The starting design was a nanobody modelled against a ketosteroid isomerase family protein from Alkalicoccobacillus gibsonii, possibly just one domain of it, and it rested mainly on its CDR2 and CDR3 loops. None of the binders here was made or tested; every structure and binding effect is a prediction.

Target sequence: MSNSELGITFIYPNNCGNSPKTVKLKELYQSLIAGNLDLLIESVDDEVLWTLIGDSQIKGKQNLIDKVESYSLEQIDSLVIKSIITHGKLGSVSGKFTLKEDTRDVHFSTTFLFSSVSSKSKIIEIDTYIIRGSV

Starting nanobody: QVQLQESGGGLVQAGGSLRLSCAASGSSISKYKMGWYRQAPGKLRELVAAINRYGNIFYADSVKGRFTISRDNAKNTVYLQMNSLKAEDTAVYYCNATGYPDYKRHNYWGQGTQVTVSS

Modelled complex:
Amino acid sequence: MSNSELGITFIYPNNCGNSPKTVKLKELYQSLIAGNLDLLIESVDDEVLWTLIGDSQIKGKQNLIDKVESYSLEQIDSLVIKSIITHGKLGSVSGKFTLKEDTRDVHFSTTFLFSSVSSKSKIIEIDTYIIRGSV
Amino acid sequence: QVQLQESGGGLVQAGGSLRLSCAASGSSISKYKMGWYRQAPGKLRELVAAINRYGNIFYADSVKGRFTISRDNAKNTVYLQMNSLKAEDTAVYYCNATGYPDYKRHNYWGQGTQVTVSS
């Protein structure tokens, strides 16, 4: 299903640059809000470590897939990317999203560690910060 | 491989109820998100309701409060209870299973069942 068929609003900044990791992270979020996990699955290492800061730690690709599937992504109404920043092996995405049944914004910042500077590198660590509320 | 077979469609008066069933075979639905989609003539197929493998549920705004999705993994079946039916609910209803059991997207569809709501 495409974003336009579901009515999901996706907004991202035009001036984040064109590095391979920046493009990959933008495409990753586009695919996720469309309900397609293929790029996520292809992009993460088998031993990926996903830390939901202040909540839990998810180890391994299968557990990461299970966790992402446990979120009902179809409930997302909009996703606004505020920034994508990449340097060396690091990437960072920040923004906010809204849910169809909740008027509060959910703000997030996610840091990605890639295995190398290569365009074919895998994501080996993910740290996610989530704050819910109007402020 | 999952094979999906819908049943329970038919002709019903506005305000009436129908219960759709989607029986799966070939593999367990426990690994899949299950969904009901519908397509009216000349319109794009739209998601009506979904229930993921963890029990989280989504409904389209147009059916919220009137339709109820449920799954019974032991019977390998998913249901759509449709109450307070309206003429706008007339469509072919399709069962869908989507999942990543081997790190690749698997996407299965039934052949559909017609629901016709008369006024």
């Amino acid at each position: 299903m495409s974003n336009s068929e579901l009515g999901i609003t996706f907004i991202y900044p035009n001036n984040c640059g064109n590095s391979p990791k920046t493009v990959k992270l933008k495409e990753l979020y586009q695919s996720l809000i469309a309900g397609n996990l293929d790029l996520l699955i292809e992009s993460v290492d088998d031993e990926v470590l996903w830390t939901l800061i202040g909540d839990s730690q998810i180890k391994g690709k299968q557990n990461l897939i299970d966790k992402v599937e446990s979120y009902s992504l179809e409930q997302i109404d909009s996703l606004v990317i505020k920034s994508i920043i990449t340097h060396g092996k690091l990437g960072s995405v920040s923004g906010k999203f809204t849910l169809k049944e909740d008027t509060r914004d959910v703000h997030f910042s996610t840091t990605f560690l890639f295995s190398s500077v290569s365009s074919k590198s895998k994501i080996i660590e993910i740290d996610t910060y989530i704050i819910r509320g109007s402020v | 491989q999952v094979q999906l077979q819908e049943s329970g469609g038919g002709l019903v008066q506005a305000g009436g109820s129908l219960r759709l069933s989607c029986a799966a075979s070939g593999s367990s639905i426990s690994k899949y998100k299950m969904g009901w989609y519908r397509q009216a003539p000349g319109k794009l197929r739209e998601l009506v309701a979904a229930i993921n493998r963890y029990g989280n549920i989504f409904y389209a705004d147009s059916v919220k409060g009137r339709f109820t999705i449920s799954r019974d993994n032991a019977k390998n079946t998913v249901y759509l209870q449709m109450n307070s039916l309206k003429a706008e609910d007339t469509a072919v209803y399709y069962c869908n299973a989507t999942g990543y059991p081997d790190y690749k997207r698997h996407n299965y569809w039934g052949q559909g069942t017609q629901v016709t709501v008369s006024s």

Residues are numbered sequentially along each chain, without an antibody numbering scheme. CDR2 lay along an acidic, helical stretch of the target. Its Arg53 formed salt bridges with the target's Asp66 and Glu69, Tyr54 packed beside it, and Asn52, Asn56 and Ile57 added hydrogen bonds. From CDR3, Tyr100 and Tyr103 covered a greasier patch around the target's Leu37, Ile41 and Ile65. The binder's Lys33 and Lys64 paired with the target's Glu74 and Glu101. Each trial mutated the working design, meaning the best one so far.

Trial 1 put serine in place of Ile57 in CDR2 and aspartate in place of Gly99 in CDR3, and the binder came out far looser than the working design in the prediction. No reliable pose emerged. Ile57 had hydrogen-bonded through its backbone to the target's Gln75, while Gly99 had grazed Glu69. An aspartate might repel that glutamate, but either mutation could have been responsible.

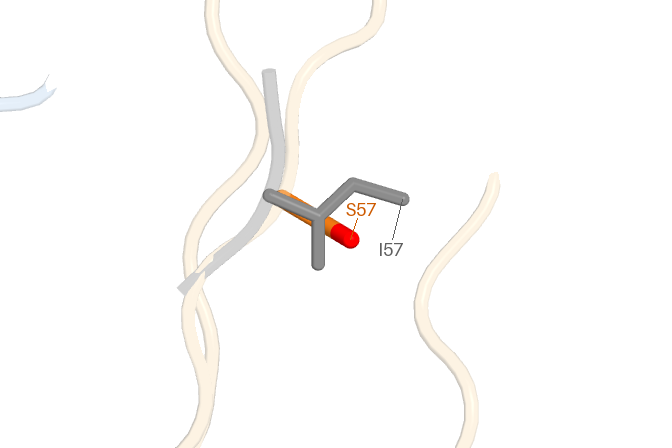
Serine in place of Ile57, overlaid on the earlier pose, with the old side chain gray and the new one orange; target residues, blue in these close-ups, are too distant to appear. In every panel, a dashed line is a polar contact in that particular model; some don't hold up in repeat predictions, and the text doesn't count them.

With lysine in place of Phe58 in trial 2, the binder was predicted to hold the target less firmly. This CDR2 ring had packed against the target's Glu74, Gln75 and Lys100. Lysine kept only the Glu74 contact and brought its positive charge near Lys100, so lost packing and repulsion probably both counted.

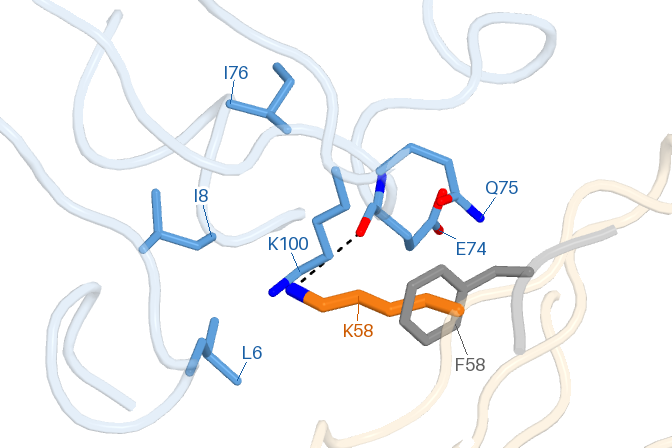
Lysine in place of Phe58, near the target's Glu74, Gln75 and Lys100.

With glycine in place of Ala50 and threonine in place of Tyr100 introduced in trial 3, predicted affinity fell sharply, and the binder found no convincing pose. Ala50, in CDR2, had only brushed the target's Glu74. Tyr100 had packed on Leu37, Asp38 and Ile41 and hydrogen-bonded to the Leu37 backbone. It had more to lose, though this trial could not separate the two.

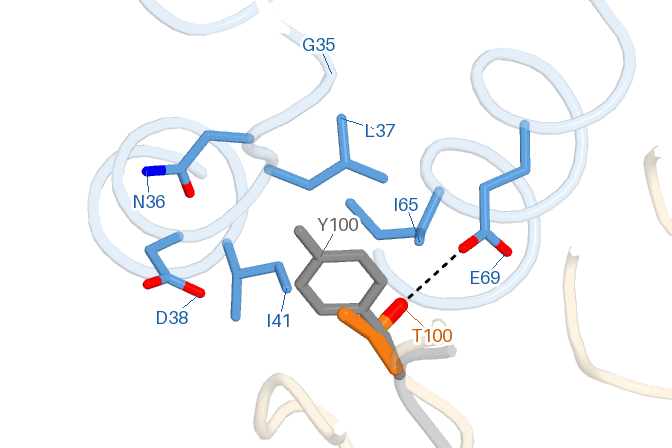
Threonine in place of Tyr100, with the target's Leu37, Asp38 and Ile41.

After trial 4 placed leucine at Asn52 and histidine at Tyr103, the binder was expected to bind far more loosely. Its position became uncertain. Leucine's side chain cannot make the hydrogen bond that Asn52 had offered the backbone of the target's Glu69, and histidine is smaller than the tyrosine that had covered Ile41, Lys61, Gln62 and Ile65.

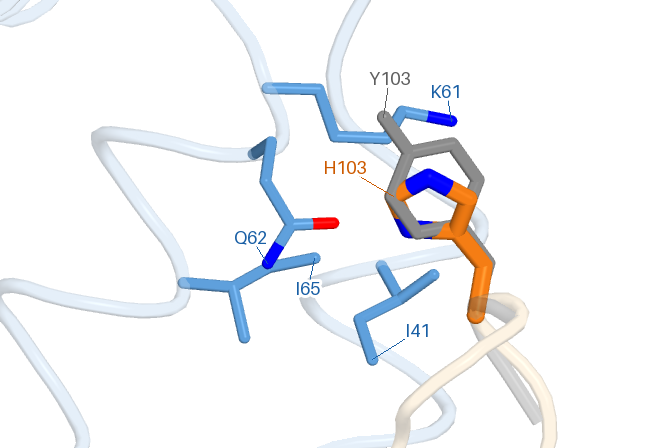
Histidine in place of Tyr103, overlaid on the earlier pose beside the target's Ile41, Lys61, Gln62 and Ile65.

Trial 5 combined leucine in place of Ile57 with histidine in place of Tyr103, giving a binder predicted to be looser than the working design. Leu57 lost the backbone hydrogen bond to the target's Gln75. His103 packed on Lys61 and Ile65 and hydrogen-bonded to Gln62, but no longer reached Ile41. Since histidine allowed a pose here, suspicion for trial 4's lost pose shifted toward Leu52.

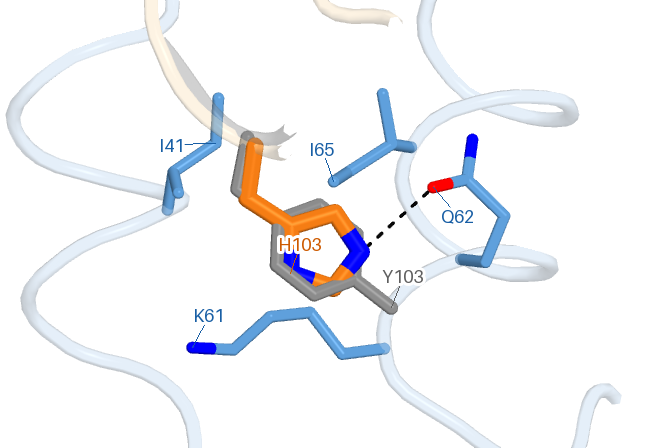
Histidine in place of Tyr103, with the target's Ile41, Lys61, Gln62 and Ile65.

With leucine in place of Tyr100 and isoleucine in place of Arg105 in trial 6, the modelled binder held the target much less firmly. It had no dependable pose. Arg105, in CDR3, had merely skimmed the target's Asn36 and Asp38. Leucine kept position 100 hydrophobic but lacked tyrosine's ring and hydroxyl, a plausible cost, although the second mutation clouded the comparison.

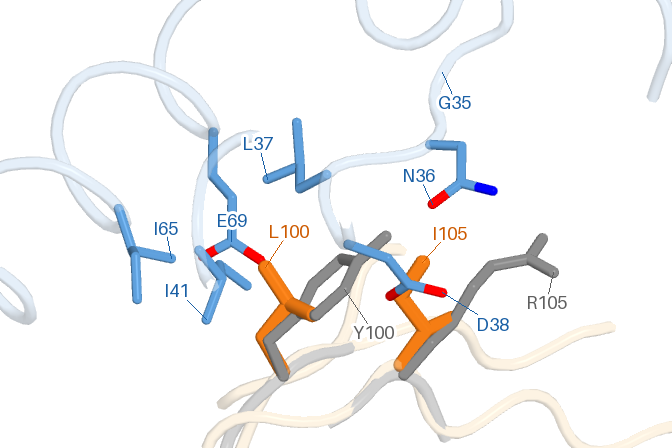
Leucine in place of Tyr100 and isoleucine in place of Arg105, overlaid on the earlier pose near the target's Asn36, Leu37, Asp38 and Ile41.

With valine alone introduced in place of Tyr100 in trial 7, computed affinity dropped steeply. This single mutation was enough to leave the binder without a settled pose. A short, branched side chain presumably could neither span the target's Leu37 and Ile41 nor replace the hydrogen bond to the Leu37 backbone.

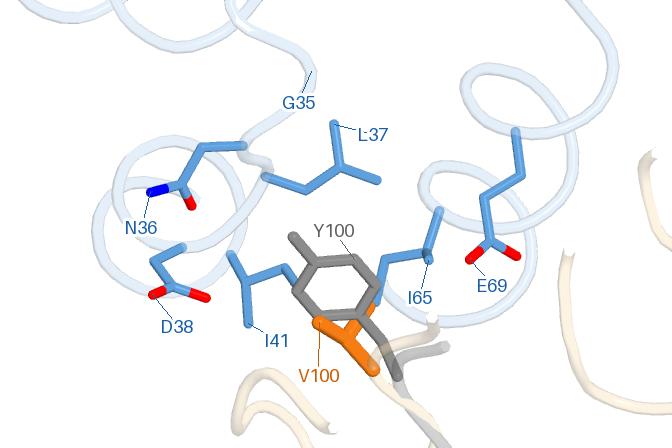
Valine in place of Tyr100, overlaid on the earlier pose by the target's Leu37, Asp38 and Ile41.

After arginine went in place of Tyr54 in trial 8, the binder was predicted to bind more loosely. The tyrosine had lain across the target's Asp66, Glu69 and Ser70, hydrogen-bonding to the Asp66 backbone. Arginine looks a natural partner for those acids, yet it packed only on Ser70. This spot seemed to value a flat ring over another positive charge.

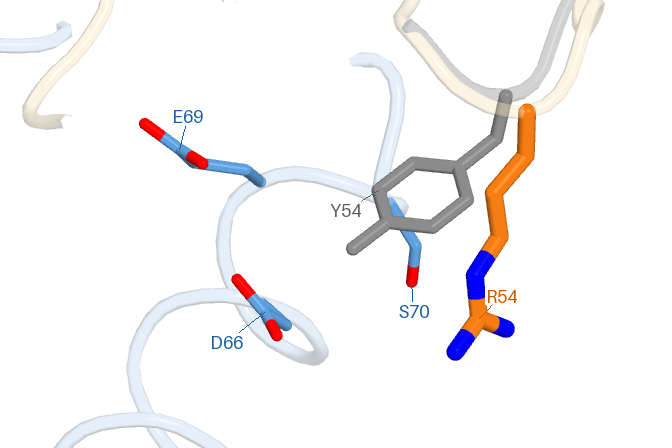
Arginine in place of Tyr54, with the target's Asp66, Glu69 and Ser70.

Trial 9, with methionine in place of Lys33 in CDR1, left the binder about on par with the working design in the prediction. The salt bridge to the target's Glu74 gave way to packing on Met1 and Leu73. The binder's Ala50 and Asn52 also met Leu73, while Tyr37, Tyr54 and Phe58 each gave up some packing. Gains and losses apparently cancelled, and lysine stayed.

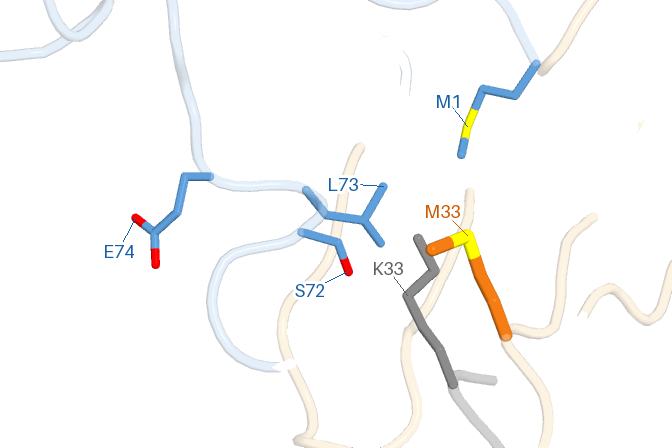
Methionine in place of Lys33, among the target's Met1, Ser72, Leu73 and Glu74.

With glycine in place of both Asn56 and Tyr103 in trial 10, the binder was expected to hold the target less firmly. Position 56 lost its hydrogen bond to the backbone of the target's Ser70, and position 103 traded all its packing for a backbone hydrogen bond to Gln62. The binder's Tyr100 picked up contacts with Gln62 and Ile65, seemingly too little to compensate.

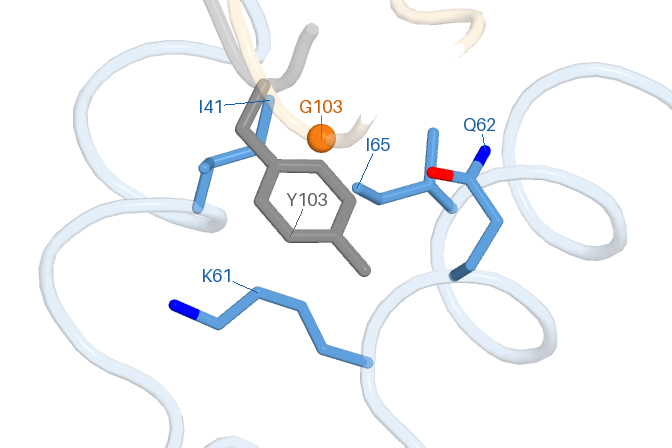
Glycine in place of Tyr103, beside the target's Ile41, Lys61, Gln62 and Ile65.

With phenylalanine introduced in place of Tyr54 in trial 11, predicted affinity rose, and this became the working design. The ring still packed on the target's Asp66, Glu69 and Ser70, but its hydrogen bond was gone, as were the binder's Ile57 bond to Gln75 and Tyr37 contact with Met1. Those losses do not explain a gain. Perhaps the hydroxyl had cost more to strip of water than its bond repaid.

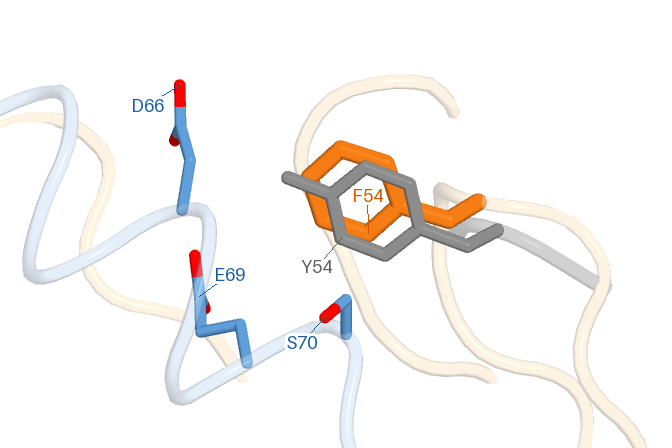
Phenylalanine in place of Tyr54, with the target's Asp66, Glu69 and Ser70.

After trial 12 put glutamate in place of Phe58 and tyrosine in place of Pro101, the binder was modelled as binding far more loosely. No clear pose remained. Glutamate replaced a ring that had packed on the target's Glu74 and Gln75, risking repulsion from the former. Pro101 had made no steady contact but may have shaped CDR3, so neither mutation could be singled out.

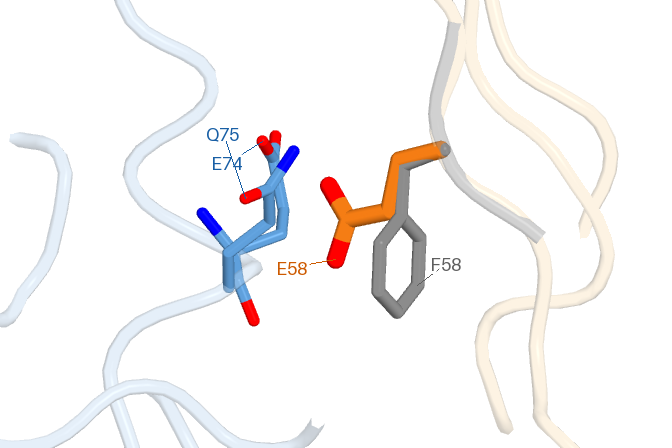
Glutamate in place of Phe58, overlaid on the earlier pose near the target's Glu74 and Gln75.

Trial 13 tried threonine in place of Tyr100 by itself, and the predicted binding was far looser than the working design's. Again the pose was unresolved. Threonine has a hydroxyl, but on a side chain probably too short to reach the target's Leu37 backbone or cover Ile41.

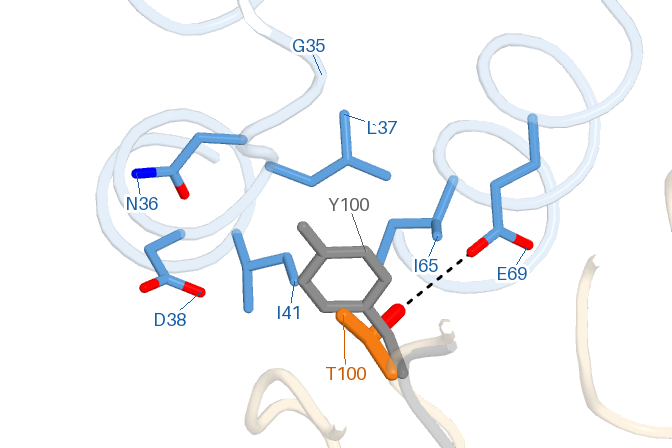
Threonine in place of Tyr100, with the target's Leu37, Ile41 and Ile65.

With asparagine in place of Phe54 and glutamate in place of Asn56 in trial 14, the binder was predicted to hold the target much less firmly. Asn54 hardly reached the target's Asp66, though Glu56 hydrogen-bonded to Ser70. The binder's Asn52 and Arg53 both lost their hold on Glu69, and Tyr103 lost a hydrogen bond it had been making to Gln62, while Tyr100 gained packing on Ile65 and Glu69. Removing a ring and adding an acid together appeared to unsettle CDR2.

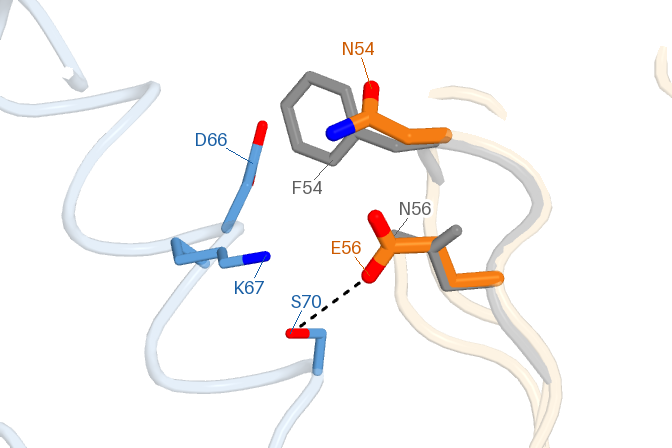
Asparagine in place of Phe54 and glutamate in place of Asn56, with the old binder overlaid on the new pose by the target's Asp66, Lys67 and Ser70.

With aspartate in place of Tyr100 and asparagine in place of Tyr103 introduced in trial 15, computed affinity plunged, leaving no trustworthy pose. Both CDR3 rings had covered hydrophobic target residues, for which short polar side chains are poor partners. The earlier mutations at position 100 suggested that losing that tyrosine could have been enough.

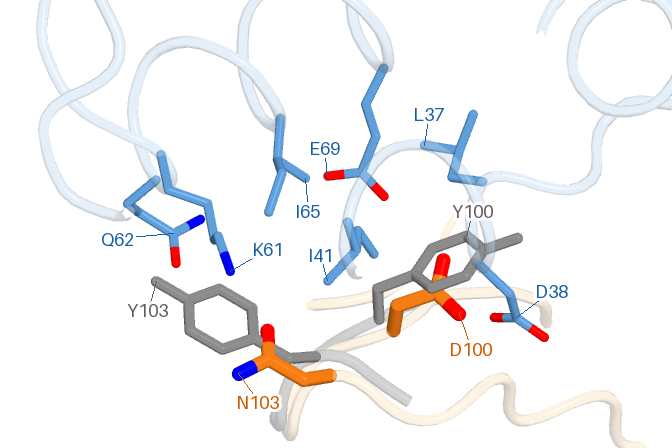
Aspartate in place of Tyr100 and asparagine in place of Tyr103, overlaid on the earlier pose near the target's Leu37, Ile41, Gln62 and Ile65.

After trial 16 put glutamine in place of Tyr103 and asparagine in place of Arg105, the binder was expected to bind more tightly, and both mutations entered the working design. Gln103 gave up the target's Ile41 but kept the packing on Lys61 and Ile65 and the hydrogen bond to Gln62. Asn105 only grazed Asp38, where arginine had also brushed Gly35 and Asn36. The contacts offered no clear reason for the gain, and neither mutation could claim it alone.

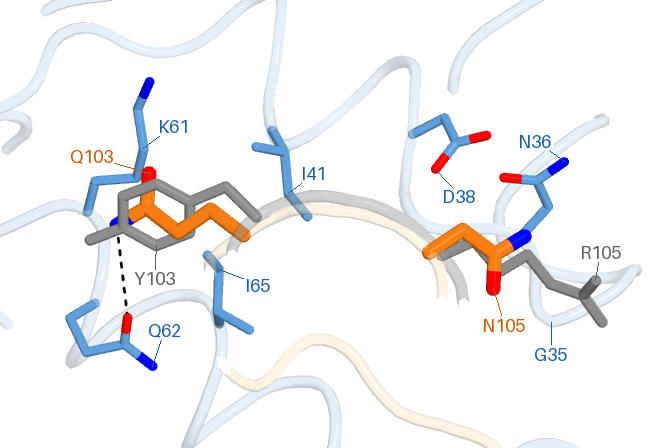
Glutamine in place of Tyr103 and asparagine in place of Arg105, with the target's Asp38, Lys61, Gln62 and Ile65.

Trial 17 put alanine in place of Asn105, and the prediction was a looser binder than the working design. Both residues made only glancing contact with the target's Asp38, which leaves the difference unexplained. Asparagine may have helped CDR3 keep its shape.

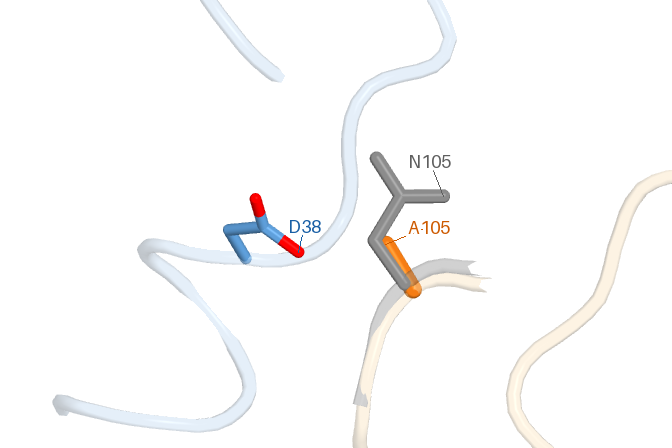
Alanine in place of Asn105, near the target's Asp38.

With leucine in place of Arg53 and tyrosine in place of Phe54 in trial 18, the modelled binder held the target far less firmly and had no stable placement. Tyrosine at 54 had supported a pose in the starting design, so the likelier cause was leucine, which cannot form Arg53's salt bridges to the target's Asp66 and Glu69.

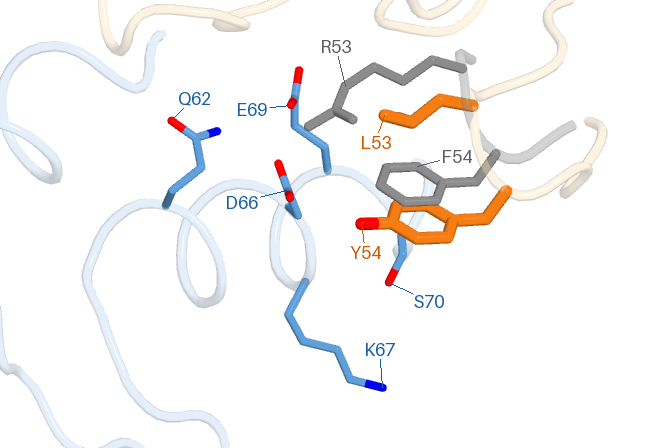
Leucine in place of Arg53 and tyrosine in place of Phe54, with the target's Asp66, Glu69 and Ser70.

The best design overall came from trial 16, with phenylalanine in place of Tyr54, glutamine in place of Tyr103 and asparagine in place of Arg105. It was predicted to bind far better than the start, although its modelled interface was only moderately confident.

Final nanobody: QVQLQESGGGLVQAGGSLRLSCAASGSSISKYKMGWYRQAPGKLRELVAAINRFGNIFYADSVKGRFTISRDNAKNTVYLQMNSLKAEDTAVYYCNATGYPDQKNHNYWGQGTQVTVSS

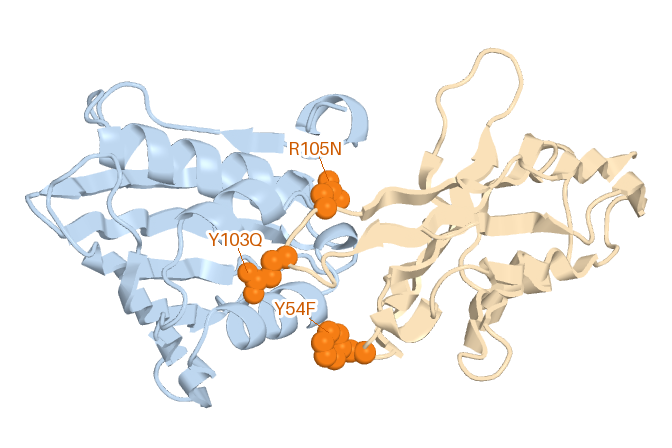
The final complex, with the target pale blue, the binder pale orange and the side chains that differ from the start as orange spheres.

The predictions favored, above all, a tyrosine at binder position 100, covering the target's Leu37 and Ile41 and hydrogen-bonding to the Leu37 backbone. Every variant without it lost its pose. In CDR2 they favored uncharged rings at 54 and 58, with phenylalanine beating tyrosine at 54. The best design also kept Arg53 against the target's Asp66 and Glu69, and Asn52 and Asn56 bonded to the target's backbone, though these three were only ever changed alongside other residues.

There was more freedom at 33, where lysine and methionine did about equally well, and at 103, where glutamine paired with Asn105 outdid the original residues. What the predictions argued against was shrinking Tyr100, trimming Asn105 to alanine, or swapping the CDR2 rings for charged side chains, even positive ones beside the target's acids.